Substitutions in a minibinder against a Colias crocea odorant-binding protein

The target was general odorant-binding protein 19d-like isoform X1 from Colias crocea, possibly a single domain of it.

Target sequence: MECSGEHSVTSHEVNMMKDHKIPSSDNAKCLLACVFKKVGWIDDKGMFDDESAYQLSLKEFSDDKDKIKNARKLYDLCKKVNEETVNDAEKGCERASLLATCLVNNAAQVILISPLKLTCIGK

Starting binder sequence: GAGEGRIVEAVVFAELFAAVFGLSSPEERIATAVRALAFFTRDDPEEEREEARRFLLEYTPPEDRPLVRRLLREAVARERAAQ

The predicted pose of the binder on its target:
């Protein structure tokens, strides 16, 4: 089943997400929840599954220790979305939006505090 | 349409996944979208998978289409070699 068939988003909203901007509509939030559930980033209870996300990272970048280390740090930071009170509690749409926002807002910061990435910034 | 829905799933996830890993080059971001599309279509009949790949190309701005075509051809070749 296609997520966009259940949760219609506009072309504008898709373009926002391509720009790492998370739309605020209910459809966009529920599209994110649907997509995240398919890849295992969000579980059946609408909670961020950081271990599942980490295992996907290991599968995709098994030979890049720096990317794996940075991904772990980012997922650890964004586990805090599981502590948030959300309006739709068990649906996962609000929490998926919080997760996506946390990931895009904090990804650059995690990279900058990595010792290897900090030595590259001086160039 | 059905192929368009697969593209939305793949593009949305691929851009978020790329952000997590700081992938900024067009080649890296498009390669991620191509892999995401393979994932979201993995249980579809081959004809529908081919249709989804055509939709990804049509969704892509003209200036990026040569790169998308190359990465799609490479992905299909890897799948056939793995069979």
């Amino acid at each position: 089943m296609e997520c966009s068939g259940e949760h219609s988003v506009t072309s504008h909203e898709v373009n926002m997400m391509k720009d790492h901007k998370i739309p605020s509509s209910d459809n966009a939030k529920c599209l994110l929840a649907c997509v995240f559930k398919k890849v295992g980033w969000i579980d059946d209870k609408g909670m961020f599954d950081d271990e599942s996300a980490y295992q996907l990272s290991l599968k995709e970048f098994s030979d890049d220790k720096d990317k794996i280390k940075n991904a772990r740090k980012l997922y650890d930071l964004c586990k805090k979305v599981n502590e948030e009170t959300v309006n739709d509690a068990e649906k996962g749409c609000e929490r998926a939006s919080l997760l996506a926002t946390c990931l895009v807002n904090n990804a650059a910061q995690v990279i900058l505090i990595s010792p290897l990435k900090l030595t590259c910034i001086g160039k | 349409g059905a192929g368009e829905g697969r593209i939305v799933e793949a593009v949305v996830f691929a851009e978020l996944f790329a952000a997590v890993f700081g992938l900024s080059s067009p080649e890296e971001r498009i390669a991620t979208a191509v892999r995401a599309l393979a994932f979201f279509t993995r249980d579809d009949p081959e004809e529908e998978r081919e249709e989804a790949r055509r939709f990804l190309l049509e969704y892509t701005p003209p200036e990026d289409r040569p790169l998308v075509r190359r990465l799609l051809r490479e992905a299909v070749a890897r799948e056939r070699a793995a069979q």

All structures were modeled, and every effect on binding is a prediction drawn from them rather than a measurement.

Mutant 1. Against the target, the A75→G variant was predicted to perform on par with the incumbent, the best design so far and at this point the starting binder. Neither side chain at this position in binder helix 4 kept steady contact with the target. The substitution was dropped.

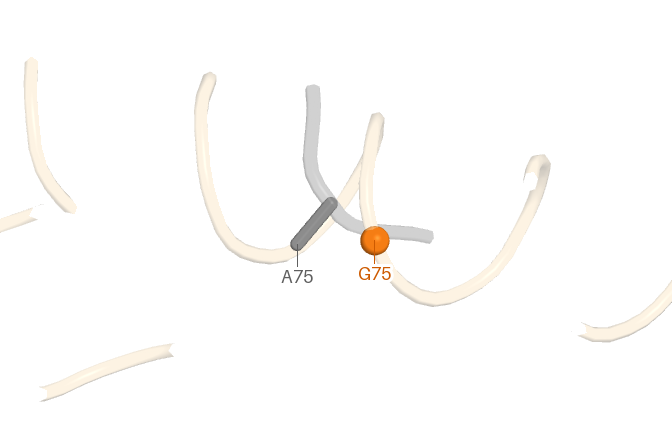
A75→G, with no target residue near enough to draw; close-ups show the old side chain in gray, the new one in orange and target residues in blue. In every panel, a dashed line is a polar contact in that particular model; some don't hold up in repeat predictions, and the text doesn't count them.

Mutant 2. Under E15→Y, predicted affinity went down. In binder helix 1, E15 had rested against target K18 and made a backbone hydrogen bond with target H20. Tyrosine kept the K18 contact but lost the bond. Binder V11, F17 and V20 also lost contact with target K18, L56 and Y75, respectively, suggesting that the bulky ring disturbed the seating of the helix. E15 stayed.

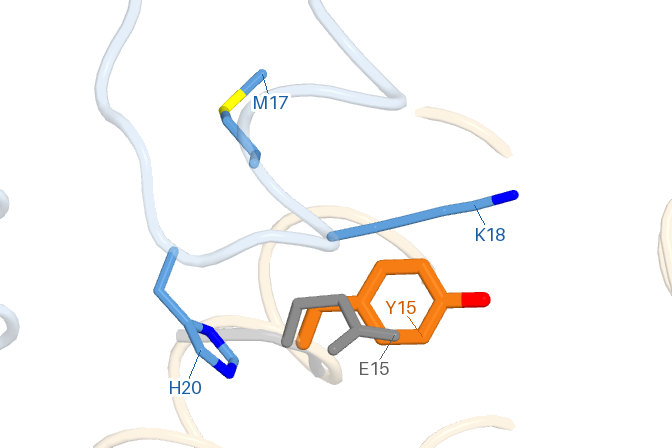
E15→Y with target M17, K18 and H20.

Mutant 3. A2→L was likely neutral for binding relative to the incumbent. At the start of binder helix 1, alanine had only grazed target E2, whereas leucine lay against it. A hydrophobic side chain probably had little to gain beside a charged loop residue, and A2 was kept.

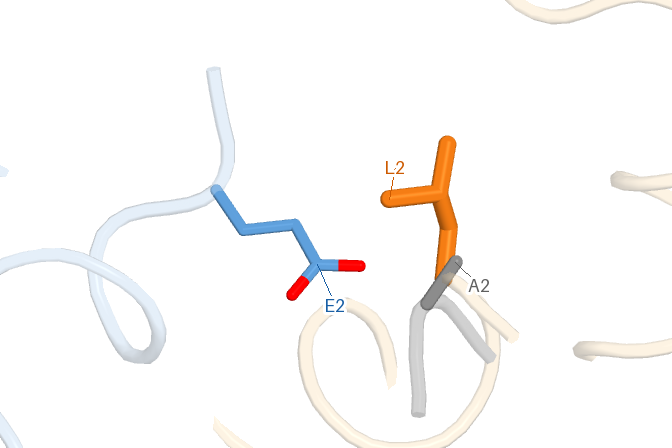
A2→L with target E2.

Mutant 4. The bottom line on G22→W was poorer predicted binding. The glycine, in the loop after binder helix 1, had just brushed target I111. Tryptophan made fuller contact there, but binder V20 lost target Y75 and binder F21 lost target K67. The large ring seemed to gain its contact at its neighbors' expense, and it was rejected.

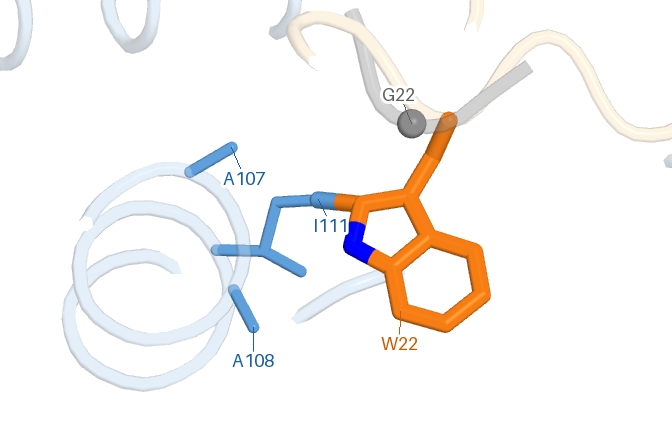
G22→W with target A107, A108 and I111.

Mutant 5. The L16→I variant performed better than the incumbent in the prediction. In binder helix 1, leucine had touched target F36 and A100, while isoleucine retained only F36. Binder F13 now reached F36 too, although binder E15 lost its backbone hydrogen bond with target H20. Moving the side-chain branch nearer the backbone may have let the hydrophobic residues fit together better. This mutant became the incumbent.

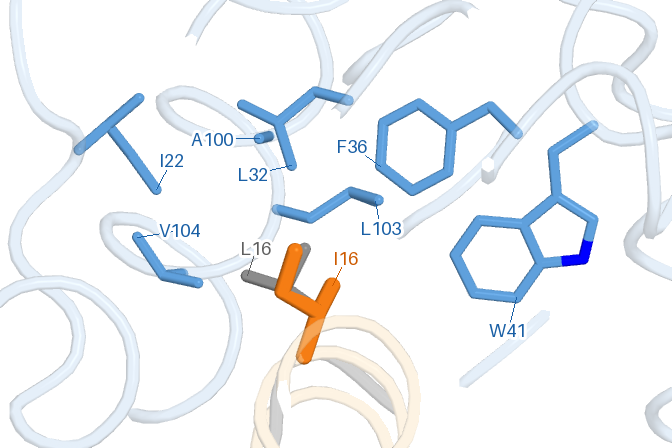
L16→I with target I22, L32, F36, W41, A100, L103 and V104.

Mutant 6. Under Y59→H, computed affinity held steady. The tyrosine in binder helix 3 had leaned on target K18 and hydrogen-bonded to it. Histidine instead formed backbone hydrogen bonds with target T119, and binder G5 lost a backbone bond with target S4. The gains and losses apparently balanced, so Y59 remained.

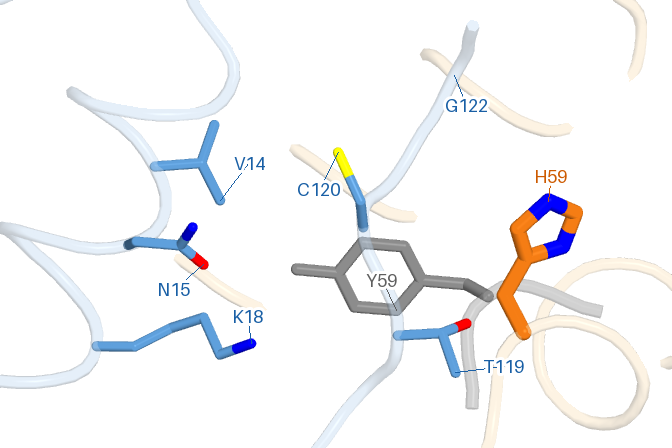
Y59→H with target V14, N15, K18, T119, C120 and G122.

Mutant 7. F21→W was likely detrimental to binding relative to the incumbent. At the end of binder helix 1, both rings sat against target S57, F61, K67 and A71. With tryptophan, binder E9 gained contact with target E2 and binder E15 recovered its bond with target H20. However, binder F13 lost target F36 and binder F17 lost target L56. The larger ring may have pried these aromatic contacts apart, and it was discarded.

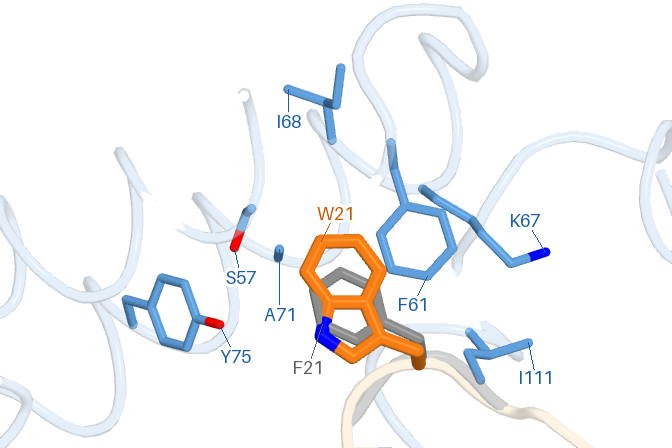
F21→W with target S57, F61, K67, I68, A71, Y75 and I111.

Mutant 8. For F13→W, the bottom line was poorer modeled binding. The phenylalanine in binder helix 1 had nestled among target V35, F36, V39 and W41. Tryptophan kept these and reached target L56, and binder E9 picked up target E2, but binder F17 lost its own contact with L56. The hydrophobic pocket probably had too little room for the larger ring alongside F17. F13 was retained.

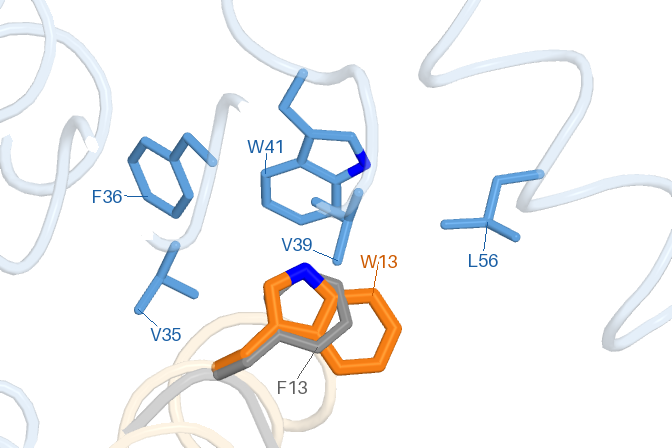
F13→W with target V35, F36, V39, W41 and L56.

Mutant 9. Against the target, the F21→H variant was predicted to outperform the incumbent. Histidine gave up phenylalanine's contact with target A71, kept S57, F61 and K67, and added a hydrogen bond to S57. Binder F13 gained target L56, while binder G5 lost its backbone bond with target S4. Taken with mutant 7, this suggested that the partly polar site suited a compact ring able to bond with the serine. The new incumbent carried L16→I and F21→H.

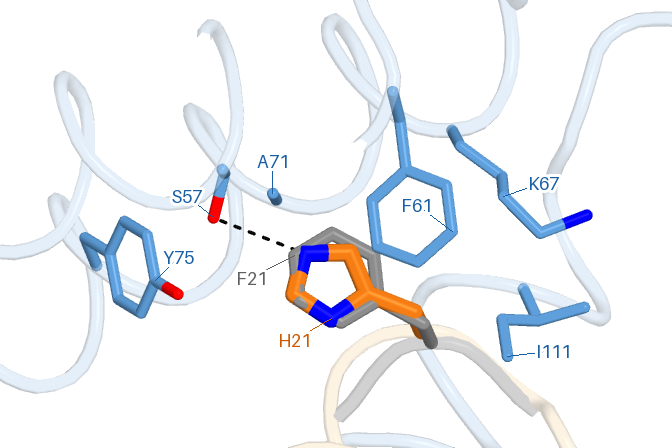
F21→H with target S57, F61, K67, A71, Y75 and I111.

Mutant 10. Under A2→P, predicted affinity held steady. Proline, like alanine, only skimmed target E2. As with leucine earlier, this end of the binder appeared to matter little, and A2 stayed.

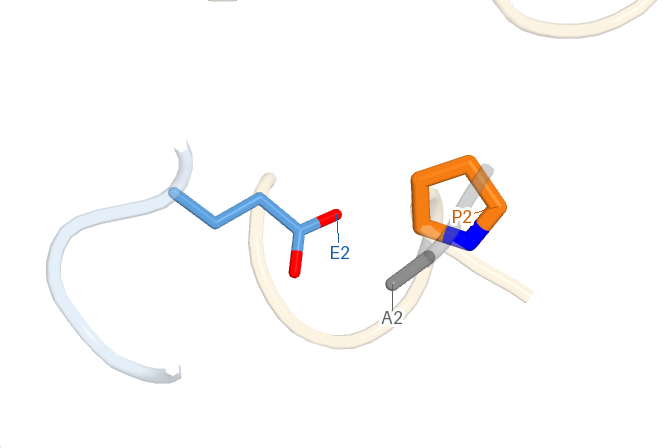
A2→P with target E2.

Mutant 11. Relative to the incumbent, A19→V was likely neutral for binding. In binder helix 1, valine kept alanine's contact with target H20 and added target V104. Binder E15 gained a hydrogen bond to H20, binder I16 reached target W41, and binder E28 formed a salt bridge with target K67. The contacts did not explain why these additions brought no benefit. The substitution was not adopted.

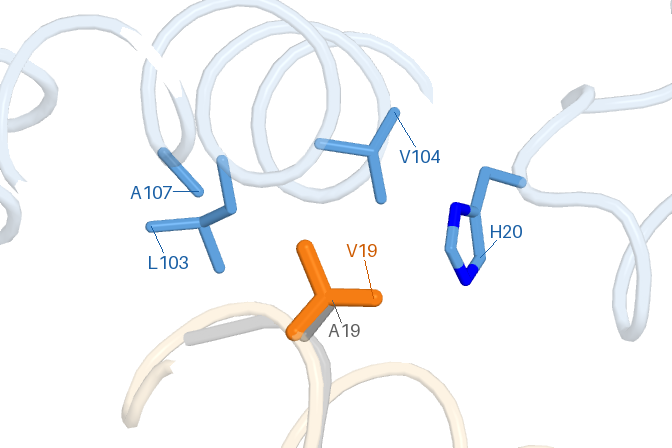
A19→V with target H20, L103, V104 and A107.

Mutant 12. The bottom line on Y59→W was no real change in predicted binding. Tryptophan traded tyrosine's hydrogen bond with target K18 for nonpolar contact with target V14. Tyrosine, histidine and tryptophan had thus fared alike with different partners, implying that none of those interactions was decisive. Y59 was kept.

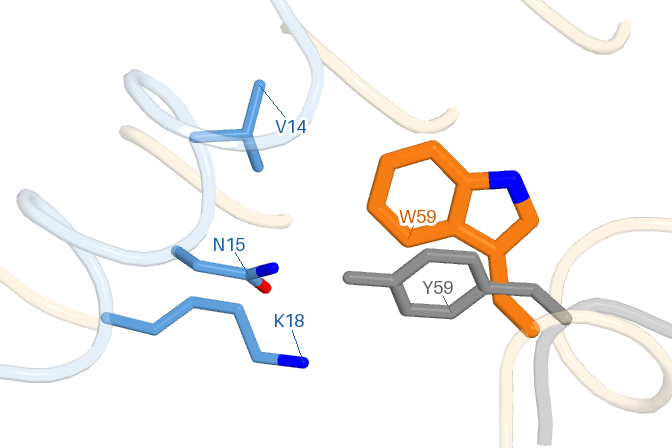
Y59→W with target V14, N15 and K18.

Mutant 13. The G22→R variant performed on par with the incumbent in the prediction. Arginine replaced glycine's faint contact with target I111 with equally light ones to target N70, A107, A108 and V110, and binder E28 formed a salt bridge with target K67. Unlike tryptophan, the flexible chain could presumably avoid disturbing its neighbors. G22 remained.

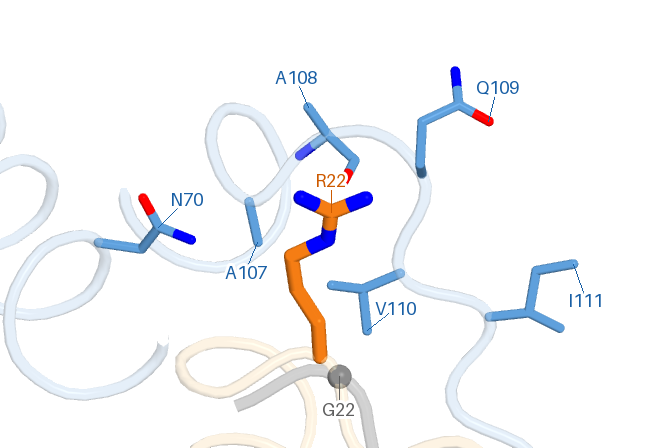
G22→R with target N70, A107, A108, Q109, V110 and I111.

Mutant 14. Under E9→A, computed affinity held steady. The glutamate in binder helix 1 had touched target C3 and V35, hydrogen-bonded to the C3 backbone and formed a salt bridge with target K38. Alanine kept only a glancing contact with V35. Meanwhile, binder R6 no longer sat near the like-charged K38, and binder G5 regained its backbone bond with target S4, which may have offset the losses. E9 was retained.

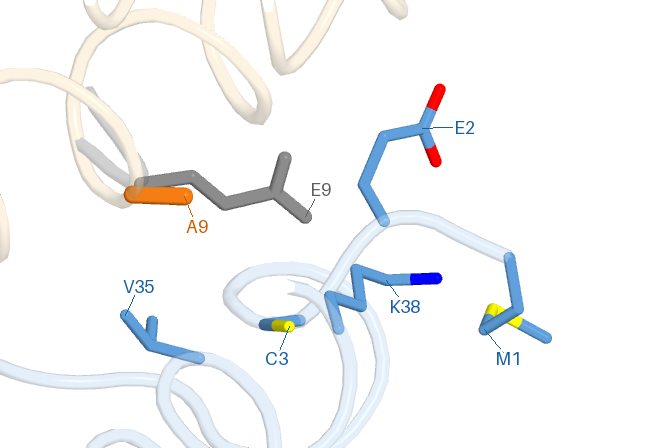
E9→A with target M1, E2, C3, V35 and K38.

Mutant 15. I7→Y was likely beneficial for binding relative to the incumbent. The isoleucine in binder helix 1 had made no lasting target contact, whereas tyrosine hydrogen-bonded to target K18. Binder E9 also settled against target K38, and binder E15 recovered its backbone bond with target H20. The longer, hydroxyl-tipped side chain probably gave an unused position a hold on the lysine. It joined L16→I and F21→H in the incumbent.

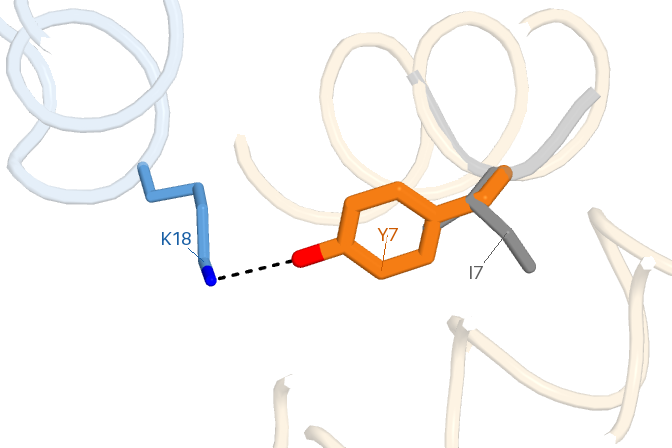
I7→Y with target K18.

Mutant 16. For R35→W, the bottom line was essentially unaffected binding in the model. The arginine in binder helix 2 had formed a salt bridge with target E60. Tryptophan hydrogen-bonded to E60 instead and lay against both it and target L56, while binder I16 gained target L103. The new contacts appeared to compensate for the lost charge pair, and R35 stayed.

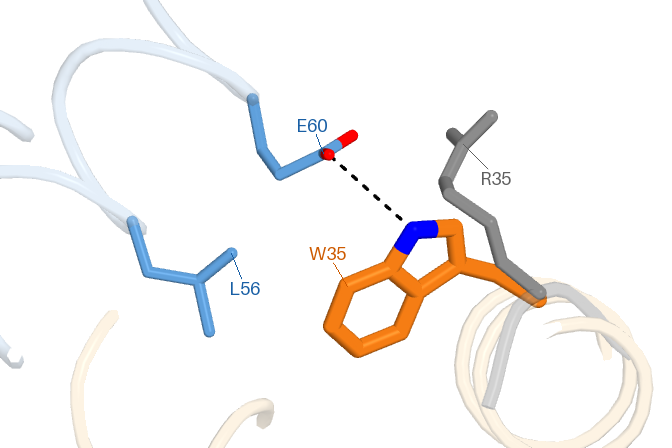
R35→W with target L56 and E60.

The best design overall was mutant 15, carrying I7→Y, L16→I and F21→H. It was predicted to bind far better than the starting binder, with a confidently modeled interface.

Final binder sequence: GAGEGRYVEAVVFAEIFAAVHGLSSPEERIATAVRALAFFTRDDPEEEREEARRFLLEYTPPEDRPLVRRLLREAVARERAAQ

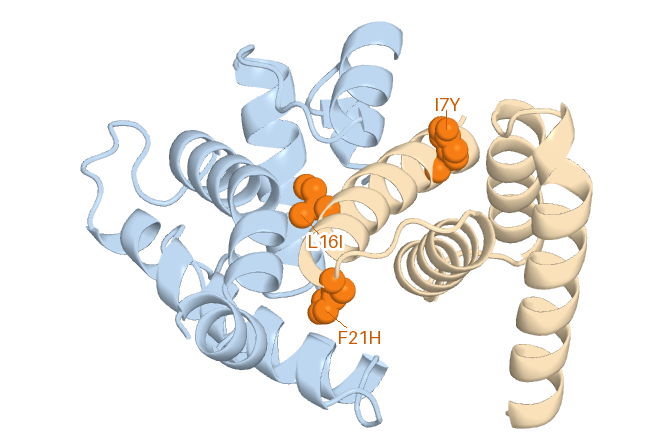
The whole final complex, with the target in pale blue, the binder in pale orange and the side chains that differ from the start as orange spheres.

For this target, the predictions favored a binder whose helix 1 carried most of the interface with closely fitting hydrophobic side chains. Binder F13, I16 and F17 covered target V35, F36, V39, W41, L56 and F61, and binder V20 met target L74, Y75 and L103. Phenylalanine was preferred to tryptophan at position 13, and isoleucine to leucine at 16. Binder V8, V11 and V12, and F39 and F40 in helix 2, added nonpolar contacts but were never varied.

Around that core, the predictions favored polar side chains with a partner in reach: histidine at binder position 21 for target S57, tyrosine at 7 for target K18, and glutamate at 15 beside target K18 and H20. The salt bridges from binder E9 and R35 were each replaceable, and positions 2, 19, 59 and 75 tolerated the substitutions tried.

The predictions disfavored added aromatic bulk at binder positions 13, 15, 21 and 22. Each such mutant lost contact between binder F17 and target L56, between binder V20 and target Y75, or both, so preserving the fit of helix 1 appeared to matter more than adding contacts.